A nanobody against a Methylobacterium DUF6894 protein

The starting design was a 124-residue nanobody that met its target, a DUF6894 domain-containing protein from Methylobacterium, mostly through CDR3.

Target sequence: MRLMARYFFDVHDSQVTTLDEYGAECADRAAVADEALRVLCEIAGDWPQRHLHHGLRVTVRDGSGHIVHAASIQLSAQWLDEDRPATTPSTRTSGIAA

Starting nanobody: QVQLQESGGGLVQAGGSLRLSCAASGRTSSIPIMGWFRQAPGKEREFVAAVGWNGDSTYYADSVKGRFTISRDNAKNTVFLQMNSLKPEDTAVYYCAGSRIGNSNFDERYFYYWGKGTQVTVSS

Predicted structure:
């Protein structure tokens, strides 16, 4: 019989840390890692502009309070045509690579 | 994906009552803390009330204590705010919000899931 254990997924953004008082039951380390990534994607997807250009990090505590895992996500975005002069023909070499 | 949808806002006379609802939907079936914030014109958004997963822990801002009651129906994945003895100063846009847990001050920065808001207007 496989024993489940409860893990706590604390969220760190640029301003605050939010402690997980509820937790989730996980069967193994792969399940812990999957849940950490799911939490990050859920939060980032709810309000992408709030987290743009800022890091989100999850640290995972076990039942003894020890941090055993961490994951992070970084959102960034930029317009690639903002250095284009309005009145000058586009003959300059761009540093942007695909 | 978690989505929060408020309903039940409107116009009511001072002394009257109104009941707000917030339905949660999406991939996450449980959010440990659900609550309400409000924002009056020209003011910062402020905490109103929050309720834990099983409805056994409730929290209220001092300005609404005794007049507002928060409750939670997990079978319908819905949170309610019963607002009694309404005053003109309760006029605001009311936002449903969700958190894994905040510290004891329920600062809006600890809430990661938000609804679009519903207008409550209390006339004298």
């Amino acid at each position: 019989m496989r024993l489940m254990a409860r893990y706590f997924f604390d969220v760190h953004d640029s301003q605050v840390t939010t402690l997980d008082e509820y937790g989730a039951e996980c069967a193994d380390r792969a399940a812990v890692a999957d849940e950490a990534l799911r939490v990050l994607c859920e939060i980032a997807g709810d309000w992408p502009q709030r987290h743009l250009h800022h890091g989100l990090r999850v640290t995972v505590r076990d039942g003894s309070g020890h941090i055993v895992h961490a994951a992070s996500i970084q959102l960034s975005a930029q317009w690639l045509d903002e250095d284009r002069p309005a009145t000058t023909p586009s003959t300059r070499t761009s540093g942007i690579a695909a | 994906q978690v989505q929060l949808q408020e309903s039940g806002g409107g116009l009511v006379q001072a002394g009257g009552s109104l009941r707000l609802s917030c339905a949660a939907s999406g991939r996450t079936s449980s959010i440990p803390i659900m609550g309400w914030f409000r924002q009056a014109p020209g003011k910062e958004r402020e905490f109103v009330a929050a309720v834990g997963w099983n409805g056994d822990s409730t929290y209220y801002a001092d300005s609404v204590k005794g007049r507002f009651t928060i409750s939670r129906d997990n079978a319908k994945n819905t949170v309610f705010l019963q607002m009694n003895s309404l005053k003109p100063e309760d006029t605001a846009v009311y936002y449903c919000a969700g958190s894994r847990i905040g510290n004891s001050n329920f600062d809006e920065r600890y809430f990661y899931y938000w609804g679009k808001g519903t207008q409550v207007t209390v006339s004298s």

Residues are numbered sequentially along each chain, not by an antibody scheme. All structures and effects on binding described here were computed, and none has been tested experimentally.

In CDR3, R109 and Y110 lay along the target's loop from Q15 to T18, while R109 and F111 made backbone hydrogen bonds with its R50. The binder's Y112 nestled among target residues V11, D13, T18, I43, R50 and H51, hydrogen-bonding to D13. Its neighbor Y113 met the target's helix at E42 and D46, and framework W114 rested against target W47. Elsewhere, P32 of CDR1 and W53 of CDR2 leaned on the target's Y22, and the binder's R27 sat near the like-charged target R38. Each mutant was compared with the baseline, the best design up to that point, and every swap was in the nanobody.

1. Swapping R to Y at position 100, E to D at 108 and Y to W at 113 gave a large predicted loss. In CDR3, R100 had hovered near the target's acidic D20, E21 and E35, E108 had grazed target R50, and Y113 had hydrogen-bonded to target E42. The mutant could not be placed reliably, and no single swap could be blamed.

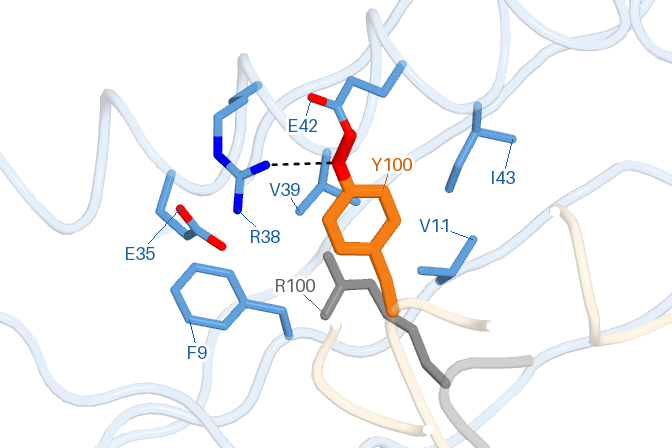
R to Y at position 100, with the old side chain gray, the new one orange and target residues, including V11, E35 and V39, blue. In every panel, a dashed line is a polar contact in that particular model; the discussion ignores those that don't recur across predictions.

2. With Y to I at position 110, the modelled interaction got weaker. The tyrosine had covered the target's V16, T17 and T18, and without it the binding mode became uncertain. A short, branched side chain probably could not replace the broad ring along this loop.

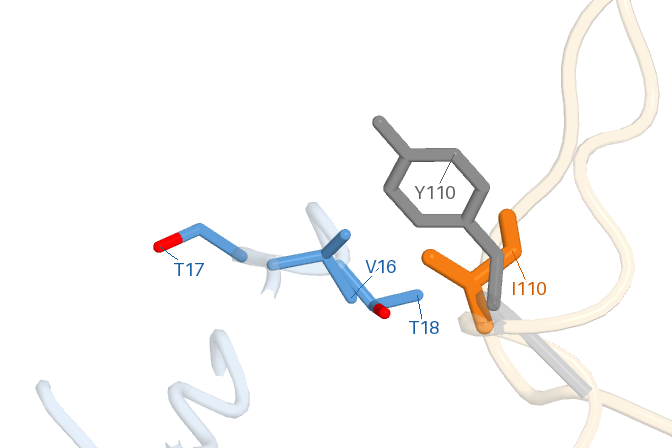
Y to I at position 110, laid onto the baseline pose beside target V16, T17 and T18.

3. R to H at position 100 was computed to be strongly unfavorable. The arginine had made only glancing contacts, yet the mutant had no dependable placement. Histidine is shorter and mostly uncharged, so reach and positive charge near the target's D20 and E35 may have mattered more than those light contacts suggested.

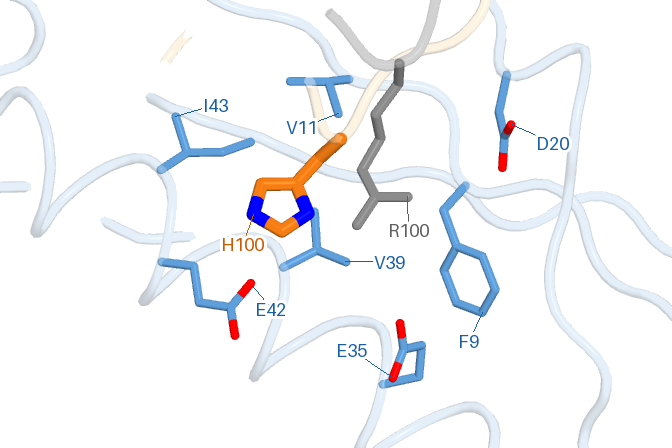
R to H at position 100, with target residues including D20, E35 and V39.

4. Together, S to L at position 99, I to P at 101 and F to P at 111 were predicted to destabilize the complex severely. S99 and I101 had brushed the target's loop around T18, and F111 had made a backbone hydrogen bond with target R50. No convincing complex emerged. Proline restricts the backbone and lacks an amide hydrogen, so CDR3 may have been distorted, although the leucine could also have contributed.

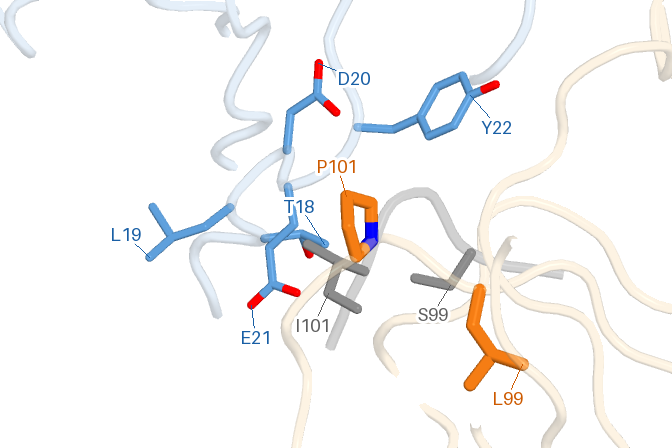
S to L at position 99 and I to P at 101, laid onto the baseline pose near target T18 through Y22.

5. The predicted effect of P to M at position 32, R to E at 100 and Y to E at 113 was strongly negative. P32 had rested on the target's Y22, R100 had been near its D20 and E35, and Y113 had lain against its E42 and D46. The mutant's position was unresolved. Repulsion between the new glutamates and this acidic surface was a plausible cause, though the methionine's share was unknown.

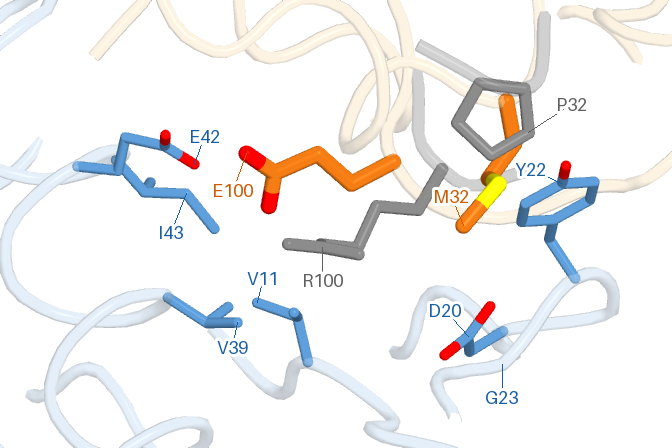
P to M at position 32 and R to E at 100, laid onto the baseline pose with target residues including D20, Y22 and V39.

6. I to N at position 101 brought a predicted gain. Isoleucine had only skimmed the target's T18, L19 and E21, whereas asparagine settled against T18 and L19. A compact polar amide probably suited this loop, with its available backbone groups, better than a branched hydrocarbon did. This mutant became the baseline.

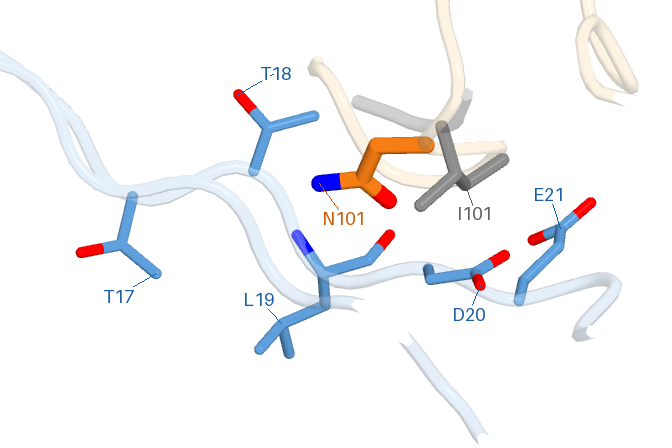
I to N at position 101, beside the target's T17 through E21.

7. G to S at position 102 left the modelled interaction about the same. Glycine had been at the fringe of the target's E21, and serine added a hydrogen bond to it. Such a bond may simply trade against bonds to water. The swap was not kept.

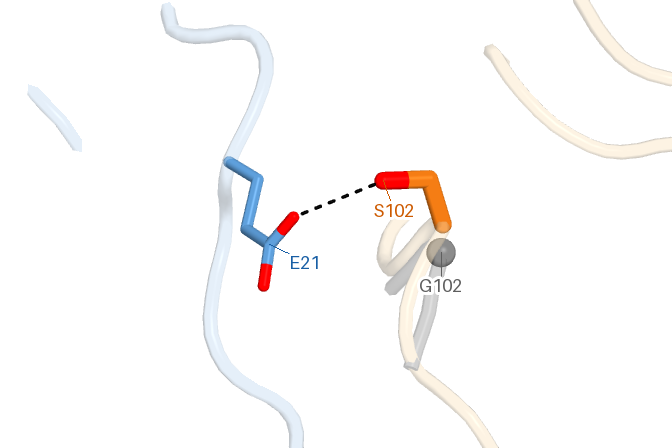
G to S at position 102, next to target E21.

8. Swapping Y to R at position 110 was computed to be unfavorable. Arginine kept contact with the target's T18 and hydrogen-bonded to its T17 backbone, but gave up the ring's packing against V16 and T17. The binder's Y113 also picked up a hydrogen bond to target E42. The new bonds apparently did not make up for the tyrosine's fit.

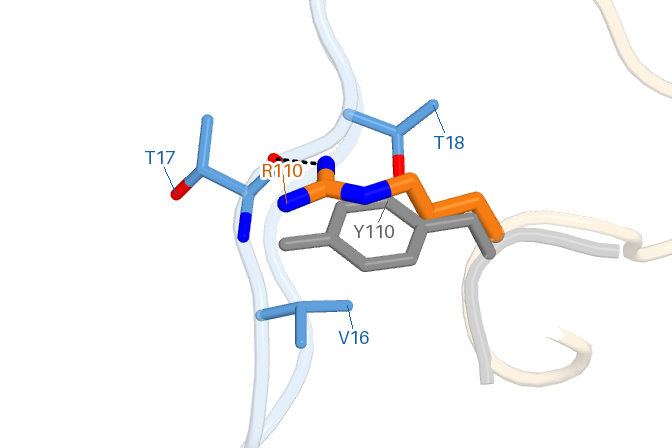
Y to R at position 110, with target V16, T17 and T18.

9. A large predicted loss followed R to L at position 100, G to L at 102 and Y to K at 113. In this baseline, R100 formed a salt bridge with the target's D20, bonded backbone to backbone with E21 and lay against V39. G102 was near target E21, and Y113 covered target E42, I43 and D46. The mutant found no credible pose. Leucine could not keep the salt bridge, but the other swaps may have hurt too.

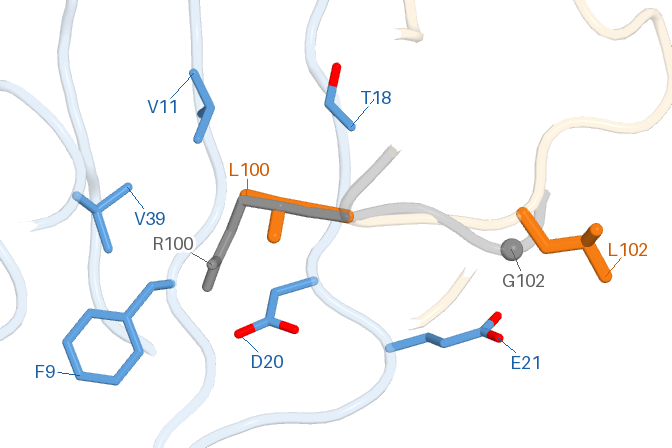
R to L at position 100 and G to L at 102, laid onto the baseline pose with target residues including D20, E21 and V39.

10. Combining G to N at position 52, G to S at 102 and F to W at 111 made the modelled interaction stronger. Position 52, in CDR2, had no consistent target contact before or after. S102 hydrogen-bonded to the target's E21, and W111 kept the backbone bond with its R50. Nearby, Y113 gained a hydrogen bond to target E42 and lost its packing against D46. These contacts did not reveal which swap helped, and all three passed into the new baseline.

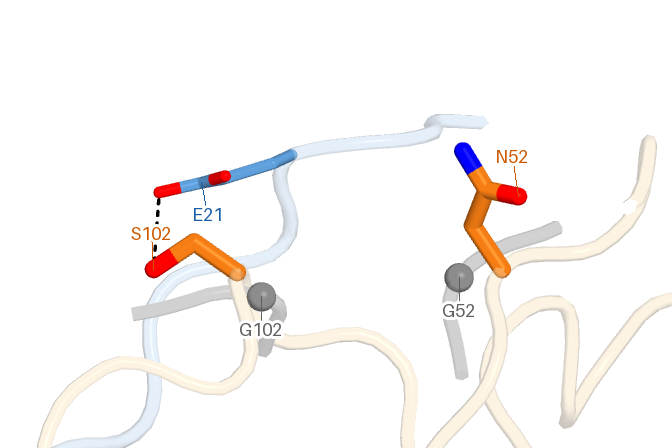
G to N at position 52 and G to S at 102, with target E21.

11. Reverting S to G at position 102 had little predicted effect. The serine's hydrogen bond to the target's E21 disappeared, as did the binder's backbone bond from R100 to that residue. The preceding gain therefore probably came from N52, W111 or both. The baseline kept its serine.

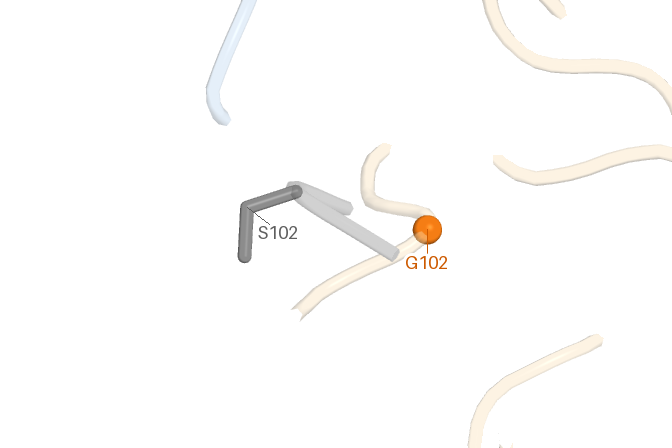
S to G at position 102, with the previous binder laid onto the new pose and no target residue close enough to draw.

12. R to Y at position 109 was predicted to destabilize the complex. Tyrosine preserved the backbone bond with the target's R50 and the contact with V16, but no longer lay against Q15. Arginine's long, flexible chain may have followed this loop better, and its charge may have suited a generally acidic target.

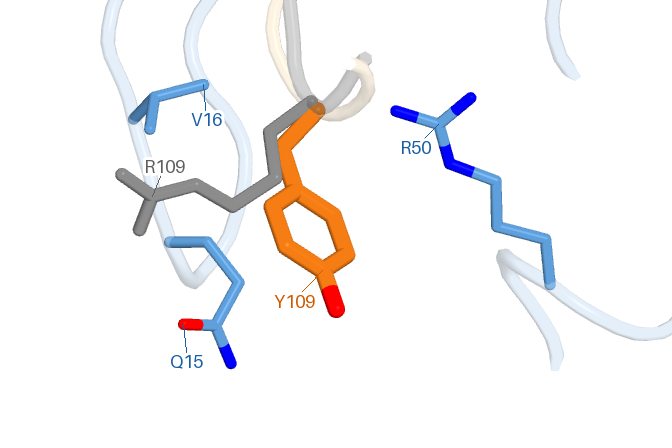
R to Y at position 109, with target Q15, V16 and R50.

13. With S to G at position 102, Y to N at 110 and Y to Q at 113, the modelled interaction got much weaker. G102 lost the bond to the target's E21. N110 hydrogen-bonded to target T18 but no longer covered V16 and T17, while Q113 left target E42 and I43 for D46. Since the glycine alone had been neutral, losing one or both aromatic rings was the likelier cause.

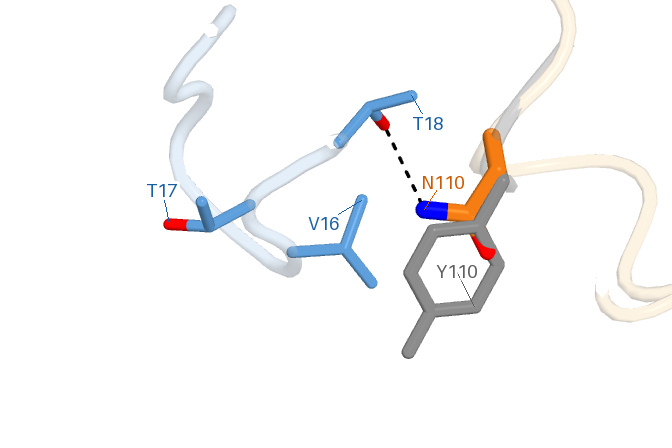
Y to N at position 110, beside target V16, T17 and T18.

14. For Y to W at position 110, the predicted effect was strongly negative. Tryptophan still lay against the target's V16 and T18, and exchanged packing on T17 for a hydrogen bond to its backbone. The binder's E108 also gained a backbone bond with target R50. These contacts did not explain so large a loss. With smaller, charged and larger replacements all faring worse, the site seemed to favor tyrosine's particular size and shape.

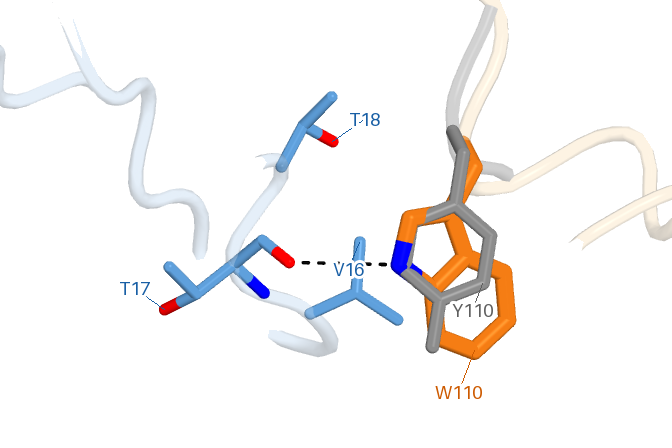
Y to W at position 110, with target V16, T17 and T18.

15. E to D at position 108 was computed to be roughly neutral and was not kept. Both acids only grazed the target's R50, so shortening the side chain cost little. This also made D108 an unlikely culprit in the first mutant.

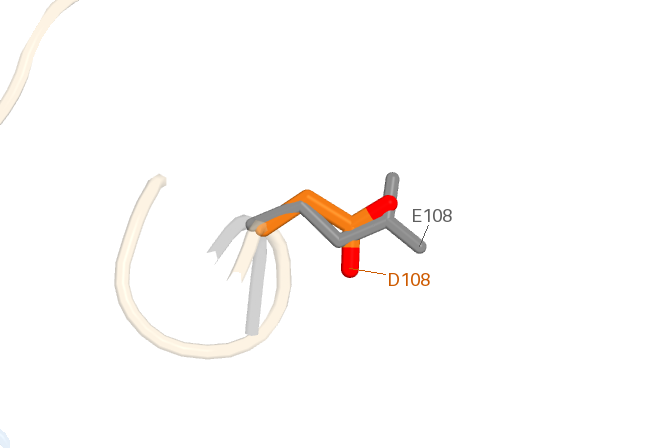
E to D at position 108, with no target residue close enough to draw.

16. Swapping R to K at position 27, S to A at 30 and Y to L at 113 produced a large predicted loss. By now R27 in CDR1 formed salt bridges with the target's E35 and E42, despite lying against its R38. Both S30 and Y113 hydrogen-bonded to target E42. The mutant could not be docked with any certainty. Alanine and leucine lack hydroxyls, and lysine bridges acids less readily than arginine, so the network around E42 may have come apart.

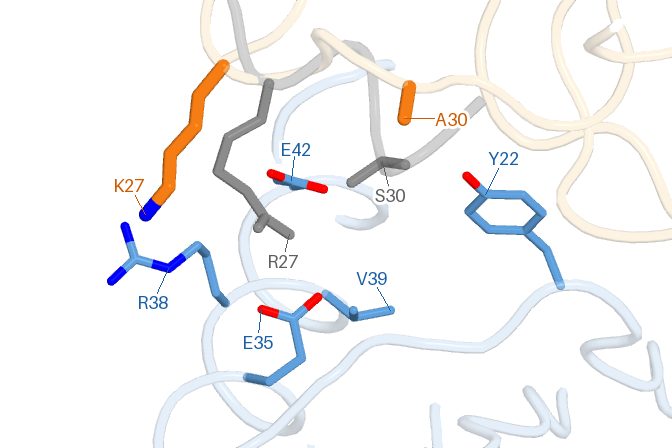
R to K at position 27 and S to A at 30, laid onto the baseline pose with target residues including E35, R38 and E42.

17. W to A at position 53 was predicted to stabilize the complex. Alanine still touched the target's Y22, as tryptophan had, while the binder's S102 lost its hydrogen bond to target E21. The contacts did not account for the gain, though removing bulk may have let CDR2 sit more comfortably. This mutant became the baseline.

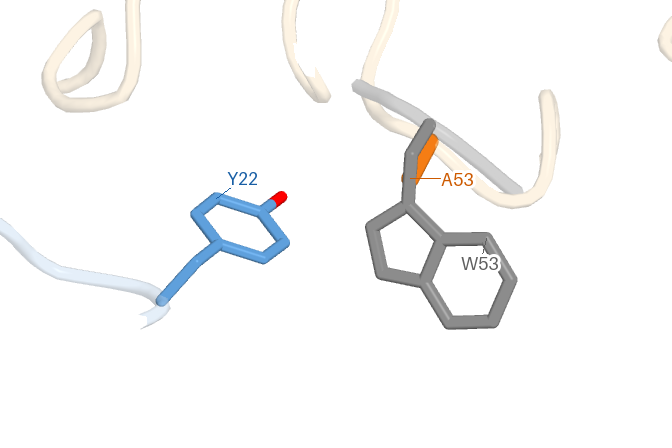
W to A at position 53, next to target Y22.

18. On this background, S to G at position 102 made no appreciable difference to predicted binding. Glycine replaced a faint contact with the target's E21 by a backbone hydrogen bond, but the binder's N101 lost its hold on target L19 and E21. The changes may have offset each other, and serine stayed.

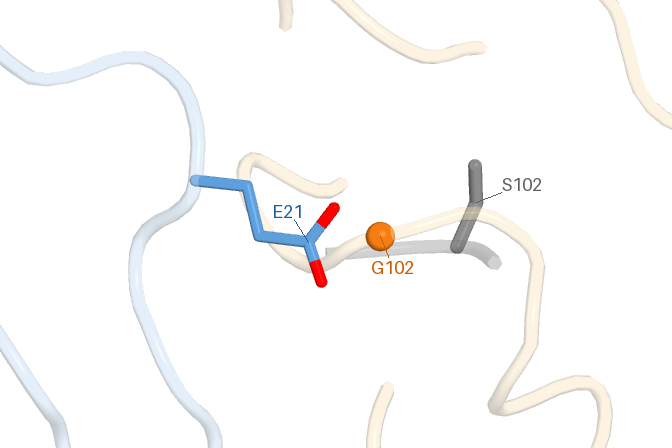
S to G at position 102, beside target E21.

19. R to H at position 100, Y to R at 110 and Y to K at 112 were together computed to be highly unfavorable. R100 had formed salt bridges with the target's D20 and E35, Y110 had covered its V16 to T18, and Y112 had sat between its V11, I43 and H51 while bonding to D13. No reliable pose remained. The first two swaps had each brought a predicted loss alone, so the lysine's own cost could not be judged.

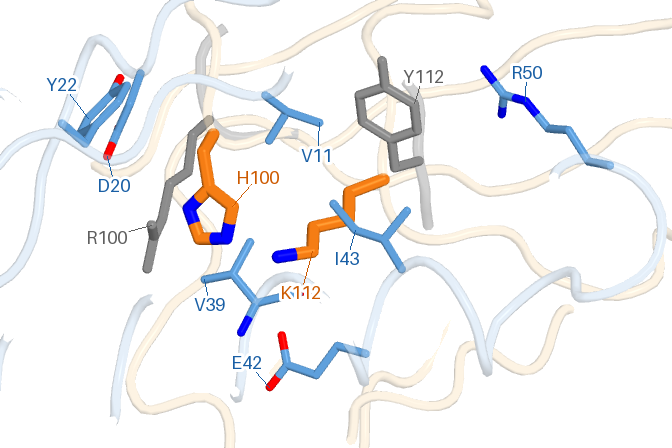
R to H at position 100 and Y to K at 112, laid onto the baseline pose with target residues including V11, D20, I43 and R50.

The best design was mutant 17, which carried N52, A53, N101, S102 and W111. It showed a large predicted gain over the start and a confidently modelled interface.

Final nanobody: QVQLQESGGGLVQAGGSLRLSCAASGRTSSIPIMGWFRQAPGKEREFVAAVNANGDSTYYADSVKGRFTISRDNAKNTVFLQMNSLKPEDTAVYYCAGSRNSNSNFDERYWYYWGKGTQVTVSS

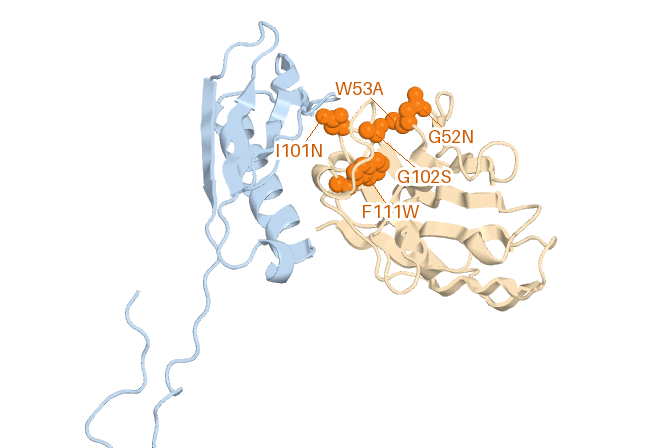
The final complex, with the target pale blue, the binder pale orange and side chains that differ from the start as orange spheres.

Overall, the predictions favored a binder that answered the target's acids with arginine and covered its loop and helix with tyrosine. The clearest preferences were in CDR3: arginine at 100 for target D20 and E35, asparagine at 101 against target T18 to E21, arginine at 109 along target Q15 and V16, and tyrosine at 110 over target V16 to T18. The binder's Y112 and Y113, spanning target D13, I43 and E42, also looked worth keeping, as did R27 and S30 at target E42, although these were changed only in combinations. Facing the target's Y22, alanine at 53 was preferred to tryptophan. N52 and W111 appeared helpful as a pair without either being isolated, while 102 tolerated glycine or serine and 108 either acid.

The predictions argued against replacing R100 or Y110 and, less directly, against prolines in CDR3 or new acids facing the target's own. They also gave little reason to chase an extra hydrogen bond at the expense of a side chain that already fitted.